# Review of a nanobody against a Saccharomycetales glutaredoxin domain

The starting design is a 113-residue nanobody (VHH), modelled against one face of a glutaredoxin domain-containing protein from Saccharomycetales. Structures and effects on binding all come from computation and its interface score, with nothing measured.

Target sequence, possibly one domain of the protein: MSKEYIERAQGLINRHPYLMLSKSWCPDCHYTYEIWNQYNVKEKVHIIELDKFEDQNEADELEKAFTEIAGRKWVPTIFFNGKILGTEEDLKAWTKEGKLTEIFKDSNLIN

Starting nanobody: QVQLQESGGGLVQAGGSLRLSCAASGNIFRLNSMGWYRQAPGKEREFVAAISKDGRIIYADSVKGRFTISRDNAKNTVYLQMNSLKPEDTAVYYCASINTGYWGQGTQVTVSS

The two are predicted to dock like this:
């Protein structure tokens, strides 16, 4: 694993309060986009669509770096305030439990 | 370590149909959206279609209306029904686990004029 890509991925996680690792053809990423739109917060979330990189070798190395940091290779993977939040599975679970709005408020994503 | 196994490829005339199948290991299939990619000679692999666990479907524009993806959760199998085939659909077709990014060895589809 390249140290440069680990530092780059960690820098993205630290620089952006709300970060989403994504691929534009992933249906679960589309589900997550719908959540951002539903809460009117899509503009606050920095979305990295790995399939849209011009240099796919760069995208692959960055994905490996995010995998190392997150401990799991998965899209979508979501980071809030420098820490992993979860995936679309967590958003679905929190929606079912009635907790999603509270989690977004606690993370300052919404008021 | 055979986690994704494609079948159903072959030679078909333009306008014809083929149905691809992909058998997946249960731990991959149960957790993932499943899908298909293809790679023509000398070209990069391109997305074809994906289906989530709960039935959300995405198609590439080039196949929309001609290809149908479906999944059978009891059999851990994803299908790609390909109708109105064109020579430009000629490629190796790969089954994929979308969220984790694994793919099989592929099955050849050749569409003759």
């Amino acid at each position: 694993m390249s140290k440069e890509y680990i530092e780059r991925a960690q820098g993205l996680i630290n620089r952006h309060p709300y970060l989403m690792l994504s691929k534009s053809w992933c249906p679960d990423c589309h589900y997550t986009y719908e959540i951002w739109n539903q809460y009117n917060v899509k503009e606050k979330v920095h979305i990295i669509e790995l399939d849209k990189f011009e240099d796919q070798n760069e995208a692959d190395e960055l994905e490996k770096a995010f995998t190392e940091i997150a401990g799991r290779k998965w899209v979508p993977t979501i980071f809030f305030n420098g820490k992993i939040l979860g995936t679309e599975e967590d958003l679905k679970a929190w929606t079912k439990e009635g907790k999603l709005t509270e989690i977004f408020k606690d993370s300052n994503l919404i008021n | 370590q055979v986690q994704l196994q494609e079948s159903g490829g072959g030679l078909v005339q333009a306008g014809g149909s083929l149905r691809l199948s992909c058998a997946a290991s249960g731990n991959i299939f149960r957790l993932n959206s499943m899908g298909w990619y293809r790679q023509a000679p000398g070209k990069e692999r391109e997305f074809v279609a994906a289906i989530s666990k709960d039935g959300r479907i995405i198609y590439a524009d080039s196949v929309k209306g001609r290809f149908t993806i479906s999944r059978d959760n009891a059999k851990n199998t994803v299908y790609l029904q390909m109708n109105s085939l064109k020579p430009e659909d000629t490629a190796v077709y790969y089954c994929a686990s979308i969220n984790t990014g694994y793919w099989g060895q592929g099955t050849q589809v050749t569409v003759s004029s």

Numbering runs sequentially along each chain, without an antibody scheme.

The binder's CDR2 residues Ala50, Ser52, Arg56 and Ile58 gather around target Pro27, as does Ser33 of CDR1. Binder Lys53, Asp54 and Arg56 form salt bridges with target Glu89, Lys92 and Glu34, respectively. Target Trp25 meets framework Tyr37 and Phe47, along with Ile98 of CDR3, while target Trp74 meets binder Leu31, Asn32, Asn99 and Thr100. Hydrogen bonds link binder Ser33 and Asn99 to target Asp28, and CDR3 to target Lys73 and Val75.

## 1. p.Arg56Tyr

With tyrosine at this CDR2 position, predicted binding is weaker than in the starting design. Arginine lies against target Pro27 and Tyr31 and pairs with Glu34, whereas tyrosine keeps only the proline contact. A neutral ring cannot replace the salt bridge, which probably accounts for some of the loss.

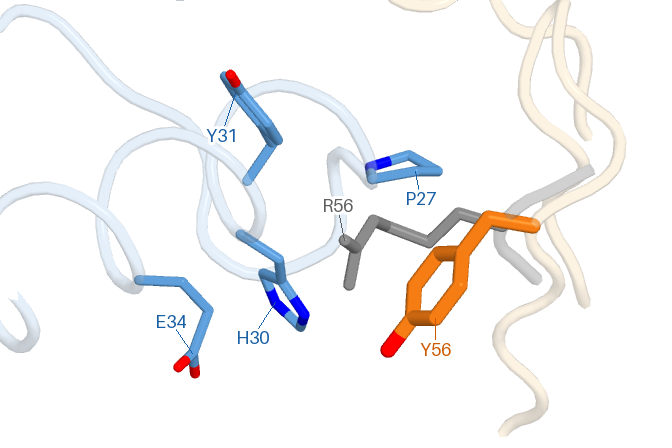
The p.Arg56Tyr site with target Pro27, His30, Tyr31 and Glu34, showing the old side chain in gray, the new in orange and target residues in blue. Dashes in these pictures mark polar contacts in a single prediction; the description keeps to bonds found in a majority of the models.

## 2. p.Ile58Glu

This CDR2 change is predicted to be strongly deleterious. Isoleucine rests against target Pro27 and His30, but the glutamate variant cannot be placed reliably on the target. Covering these rings with a carboxylate would plausibly cost hydration while giving up nonpolar contact.

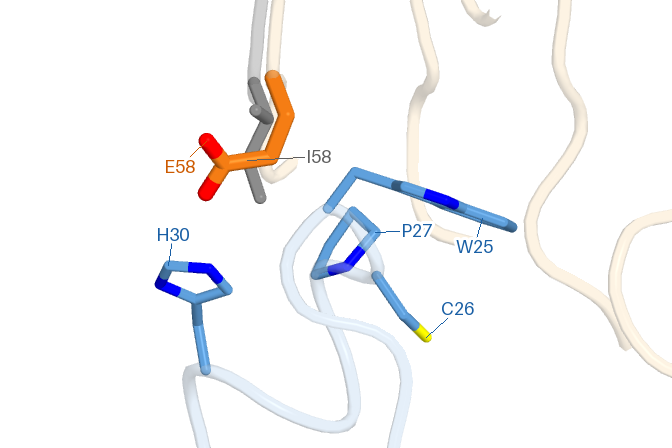
Close-up of p.Ile58Glu with target Trp25, Cys26, Pro27 and His30.

## 3. p.Asn32Leu

Leucine at this CDR1 position is superior by the score, and the variant becomes the best design so far. Both side chains touch target Trp74, but a hydrocarbon probably suits the indole ring better than a polar amide does.

Elsewhere, binder Lys53 gains a salt bridge to target Glu88 and packs against Glu89, while nearing the similarly charged Lys92. Binder Leu31 leaves target Trp74, and binder Tyr37 and Ile98 leave target Trp25. The benefit may therefore reflect wider resettling too.

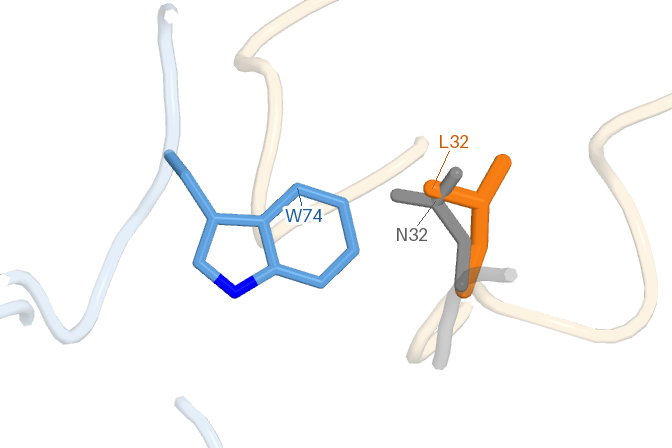
Close-up of p.Asn32Leu beside target Trp74.

## 4. p.Ala50Pro

Proline at the start of CDR2 is expected to make a much weaker binder than the best design so far. It still touches target Pro27, as alanine does. However, binder Ile58 loses a contact with target Trp25, and binder Ile98 gains one while losing its backbone hydrogen bond to target Lys23. Proline's extra bulk and constrained backbone may disturb how the neighbouring residues sit.

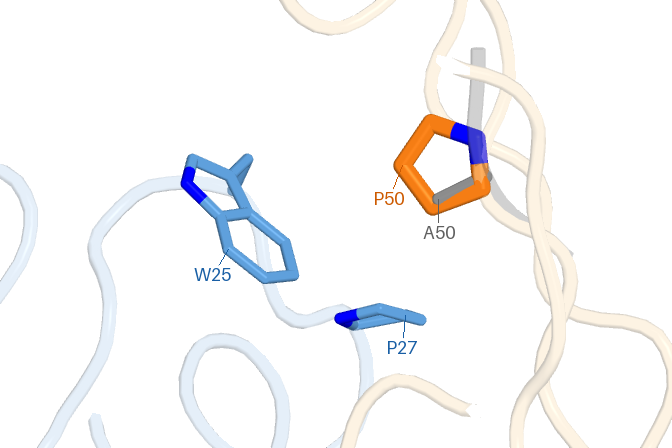
Close-up of p.Ala50Pro with target Trp25 and Pro27.

## 5. p.Ile58Ala

Shortening residue 58 leaves predicted binding much weaker. In the best design so far, isoleucine spans target Trp25, Pro27 and His30, while alanine makes no lasting contact. Binder Arg56 also leaves target Pro27, and new contacts from binder Tyr37 and Ile98 to target Trp25 do not compensate. Being nonpolar seems insufficient here without the size to reach those rings.

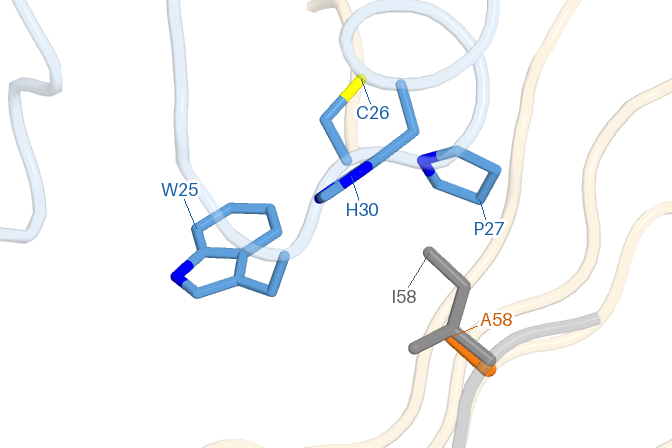
Close-up of p.Ile58Ala with target Trp25, Cys26, Pro27 and His30.

## 6. p.Thr100Tyr

This CDR3 variant is far inferior by the score. The backbone hydrogen bond to target Lys73 survives, but tyrosine lacks threonine's contact with target Trp74. Binder Ser33 also loses target Pro27, and binder Ile98 loses its bond to target Lys23. The large ring may fit poorly and displace the loop.

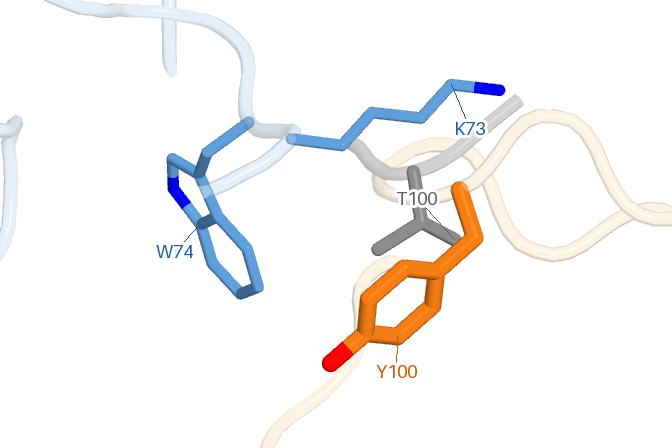
Close-up of p.Thr100Tyr with target Lys73 and Trp74.

## 7. p.Ser52Ile

Isoleucine at this CDR2 position is predicted to be highly deleterious. Serine sits directly against target Pro27, and the variant has no dependable modelled arrangement. A larger, branched side chain may simply lack room, although no contacts are available to confirm this.

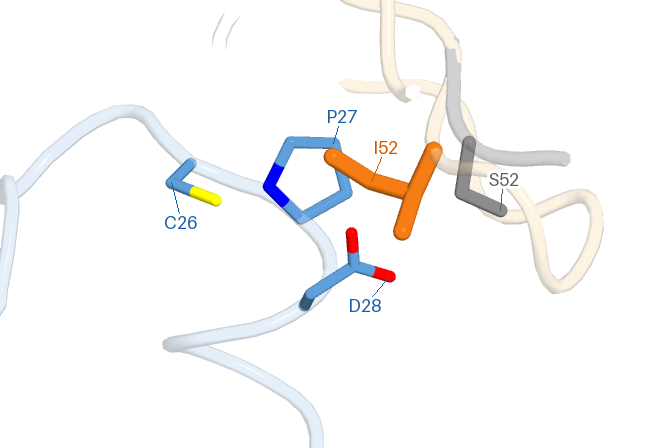
The p.Ser52Ile variant laid onto the earlier design's pose, with target Cys26, Pro27 and Asp28.

## 8. p.Asp54Trp

Predicted binding is much weaker with tryptophan at this CDR2 position. Aspartate forms a salt bridge with target Lys92, whereas tryptophan spreads across target Tyr31, Glu88, Glu89 and Lys92. Binder Ser33 loses target Pro27 and binder Ile58 loses target Trp25, though Tyr37 and Ile98 of the binder gain contacts. Broader coverage seems a poor trade for a small acidic residue on this heavily charged patch.

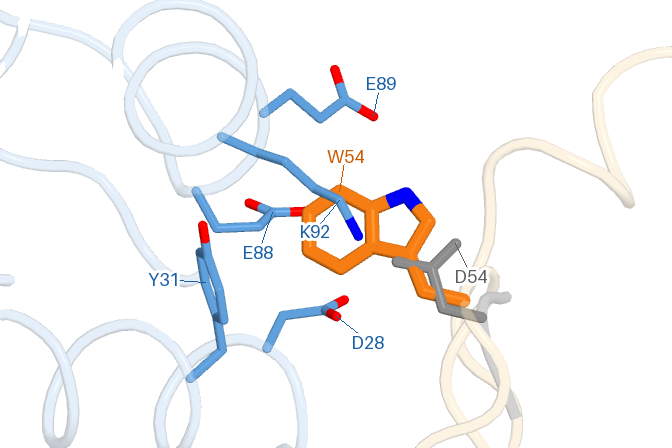
Close-up of p.Asp54Trp with target Asp28, Tyr31, Glu88, Glu89 and Lys92.

## 9. p.Ser52Thr

The threonine variant is expected to be a far weaker binder. It gives up serine's contact with target Pro27 and only grazes Asp28. Binder Tyr37 gains a hydrogen bond to the backbone of target Trp25, but binder Leu32 leaves target Trp74 and binder Arg56 loses its salt bridge to target Glu34. Threonine retains the hydroxyl and adds just a methyl group, so this result and the isoleucine one both suggest a tight space.

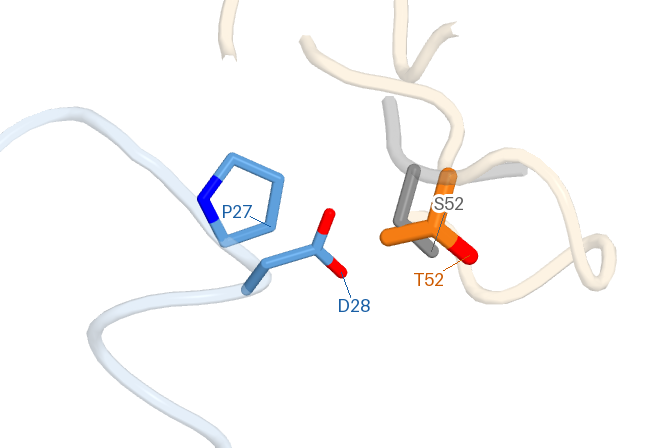
Close-up of p.Ser52Thr with target Pro27 and Asp28.

## 10. p.Ile58Gln

Glutamine at position 58 is far inferior by the score. Isoleucine's contacts with target Trp25, Pro27 and His30 give way to an uncertain placement of the binder. Since glutamine is neutral, charge alone is unlikely to explain the glutamate result. All three replacements point toward a need for nonpolar bulk.

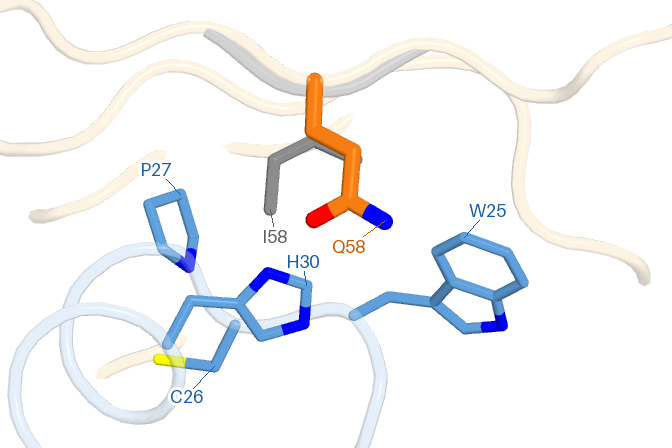
The p.Ile58Gln variant laid onto the earlier design's pose, with target Trp25, Cys26, Pro27 and His30.

## 11. p.Asp54Tyr

This change is predicted to be strongly deleterious. Tyrosine touches target Lys92 but cannot form aspartate's salt bridge. Binder Lys53 no longer sits near that same lysine, yet any relief from repulsion is insufficient. As with tryptophan, either the lost charge or the added bulk could be responsible.

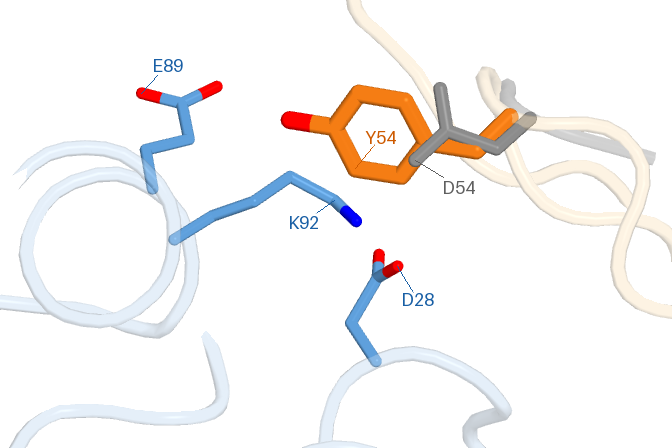
Close-up of p.Asp54Tyr with target Asp28, Glu89 and Lys92.

## 12. p.Asn99Ser

Serine in this CDR3 position makes predicted binding much weaker. It keeps the contact with target Trp74 and the backbone-to-backbone hydrogen bond with target Val75. What disappears is asparagine's side-chain bonding to target Asp28 and the Val75 backbone. The shorter hydroxyl side chain apparently cannot bridge these two parts of the target as the amide does.

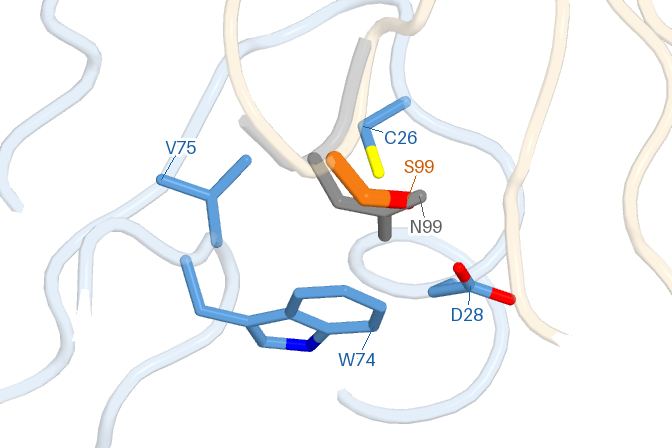
Close-up of p.Asn99Ser with target Cys26, Asp28, Trp74 and Val75.

## 13. p.Gly101Asp

Adding an acidic side chain here in CDR3 is expected to give a much weaker binder. Glycine only skims target Lys23 and Lys73. Aspartate forms a salt bridge with Lys23 but also approaches the negative charge of target Glu63. Meanwhile, binder Ile98 and Thr100 lose their backbone hydrogen bonds to the two lysines. Repulsion, or a loop shape that depends on glycine, may outweigh the new pairing.

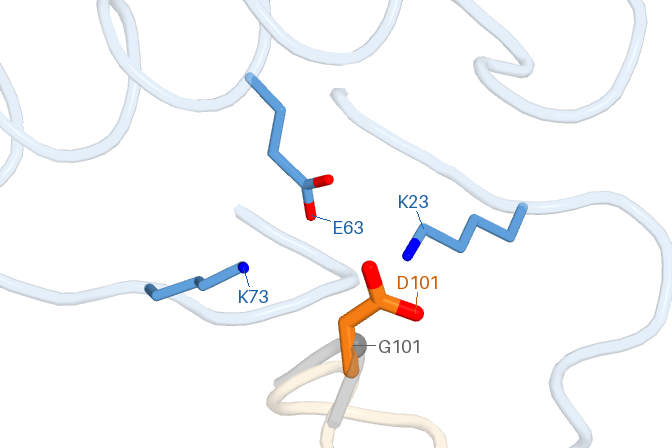
Close-up of p.Gly101Asp with target Lys23, Glu63 and Lys73.

## 14. p.Thr100Asn

Predicted binding is stronger with asparagine at position 100, and this change joins p.Asn32Leu in the best design so far. The backbone hydrogen bond to target Lys73 remains, while threonine's contact with target Trp74 goes. The contacts do not explain the gain. Tyrosine loses the same contact with the opposite outcome, so a compact side chain that suits the loop may matter more than touching the tryptophan.

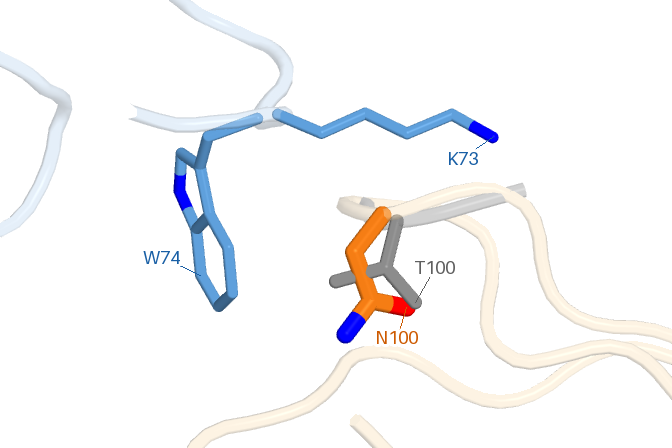
Close-up of p.Thr100Asn with target Lys73 and Trp74.

## 15. p.Ala50Val

The valine variant is far inferior by the score to the new best design. Alanine touches target Pro27, but valine holds no consistent contact despite being larger. Binder Lys53 stops packing against target Glu89, binder Arg56 loses its salt bridge to target Glu34, and binder Ile58 leaves target Trp25. Together with the proline result, this suggests that extra bulk unseats CDR2.

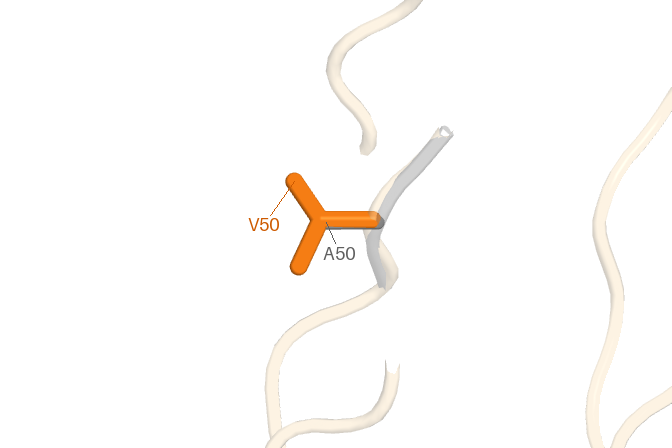
Close-up of p.Ala50Val with the old binder laid onto the new pose, where no target residue is near enough to be drawn.

## 16. p.Ile51Arg

This CDR2 change is predicted to be roughly neutral and is not carried forward. Both isoleucine and arginine make only marginal contact with target Pro27. Binder Asp54 comes near the similarly charged target Asp28, with no evident net cost. Residue 51 probably contributes little directly to the interface.

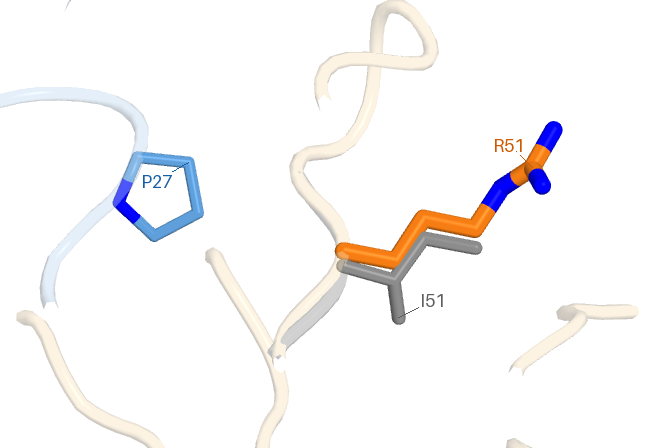
Close-up of p.Ile51Arg near target Pro27.

## 17. p.Asn99Lys

With lysine at position 99, predicted binding is far weaker. Asparagine bonds to target Asp28 and Val75 and lies against Trp74, whereas the lysine variant finds no reliable position on the target. A positive charge might seem suited to Asp28, but this result and the serine one suggest that the amide's length and bonding geometry matter more.

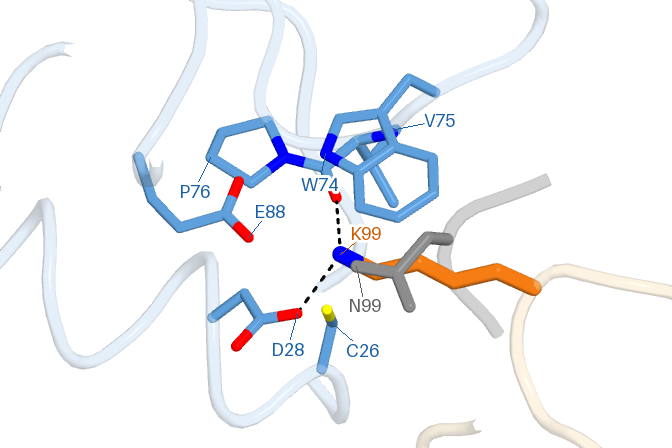
Close-up of p.Asn99Lys with target Cys26, Asp28, Trp74, Val75, Pro76 and Glu88.

## The final design and what the target favors

The best design overall is p.Asn32Leu + p.Thr100Asn. It is far superior to the start by the score, and its interface is modelled with confidence.

Final nanobody: QVQLQESGGGLVQAGGSLRLSCAASGNIFRLLSMGWYRQAPGKEREFVAAISKDGRIIYADSVKGRFTISRDNAKNTVYLQMNSLKPEDTAVYYCASINNGYWGQGTQVTVSS

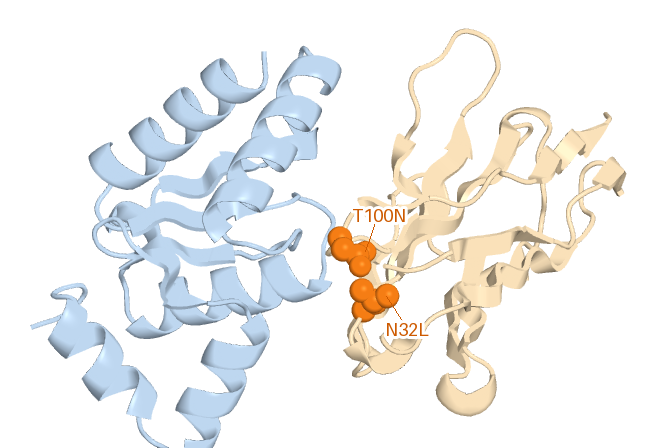
The whole final complex, with the target in pale blue, the binder in pale orange and the side chains that differ from the start as orange spheres.

Around target Pro27, the predictions favor small residues at binder positions 50 and 52, namely alanine and serine, with Ile58 supplying nonpolar bulk against target Trp25, Pro27 and His30. Binder Ser33 and Phe47 complete this patch, though neither is varied. Against target Trp74, leucine is preferred to asparagine at binder position 32.

In CDR3, the predictions favor Asn99 to bridge target Asp28 and Val75, a compact asparagine at 100 and glycine at 101. This combination retains the backbone hydrogen bonds to target Lys23 and Lys73.

At the charged edge, binder Arg56 pairs with target Glu34, and the untested binder Lys53 pairs with target Asp28, Glu88 and Glu89. Binder Asp54 is preferred to aromatic replacements, although its salt bridge to target Lys92 is not evident in the final model.

The predictions argue against enlarging binder residues 50 or 52, making 58 smaller or polar, shortening or charging 99, adding an acid at 101, and placing aromatic rings at 54, 56 or 100.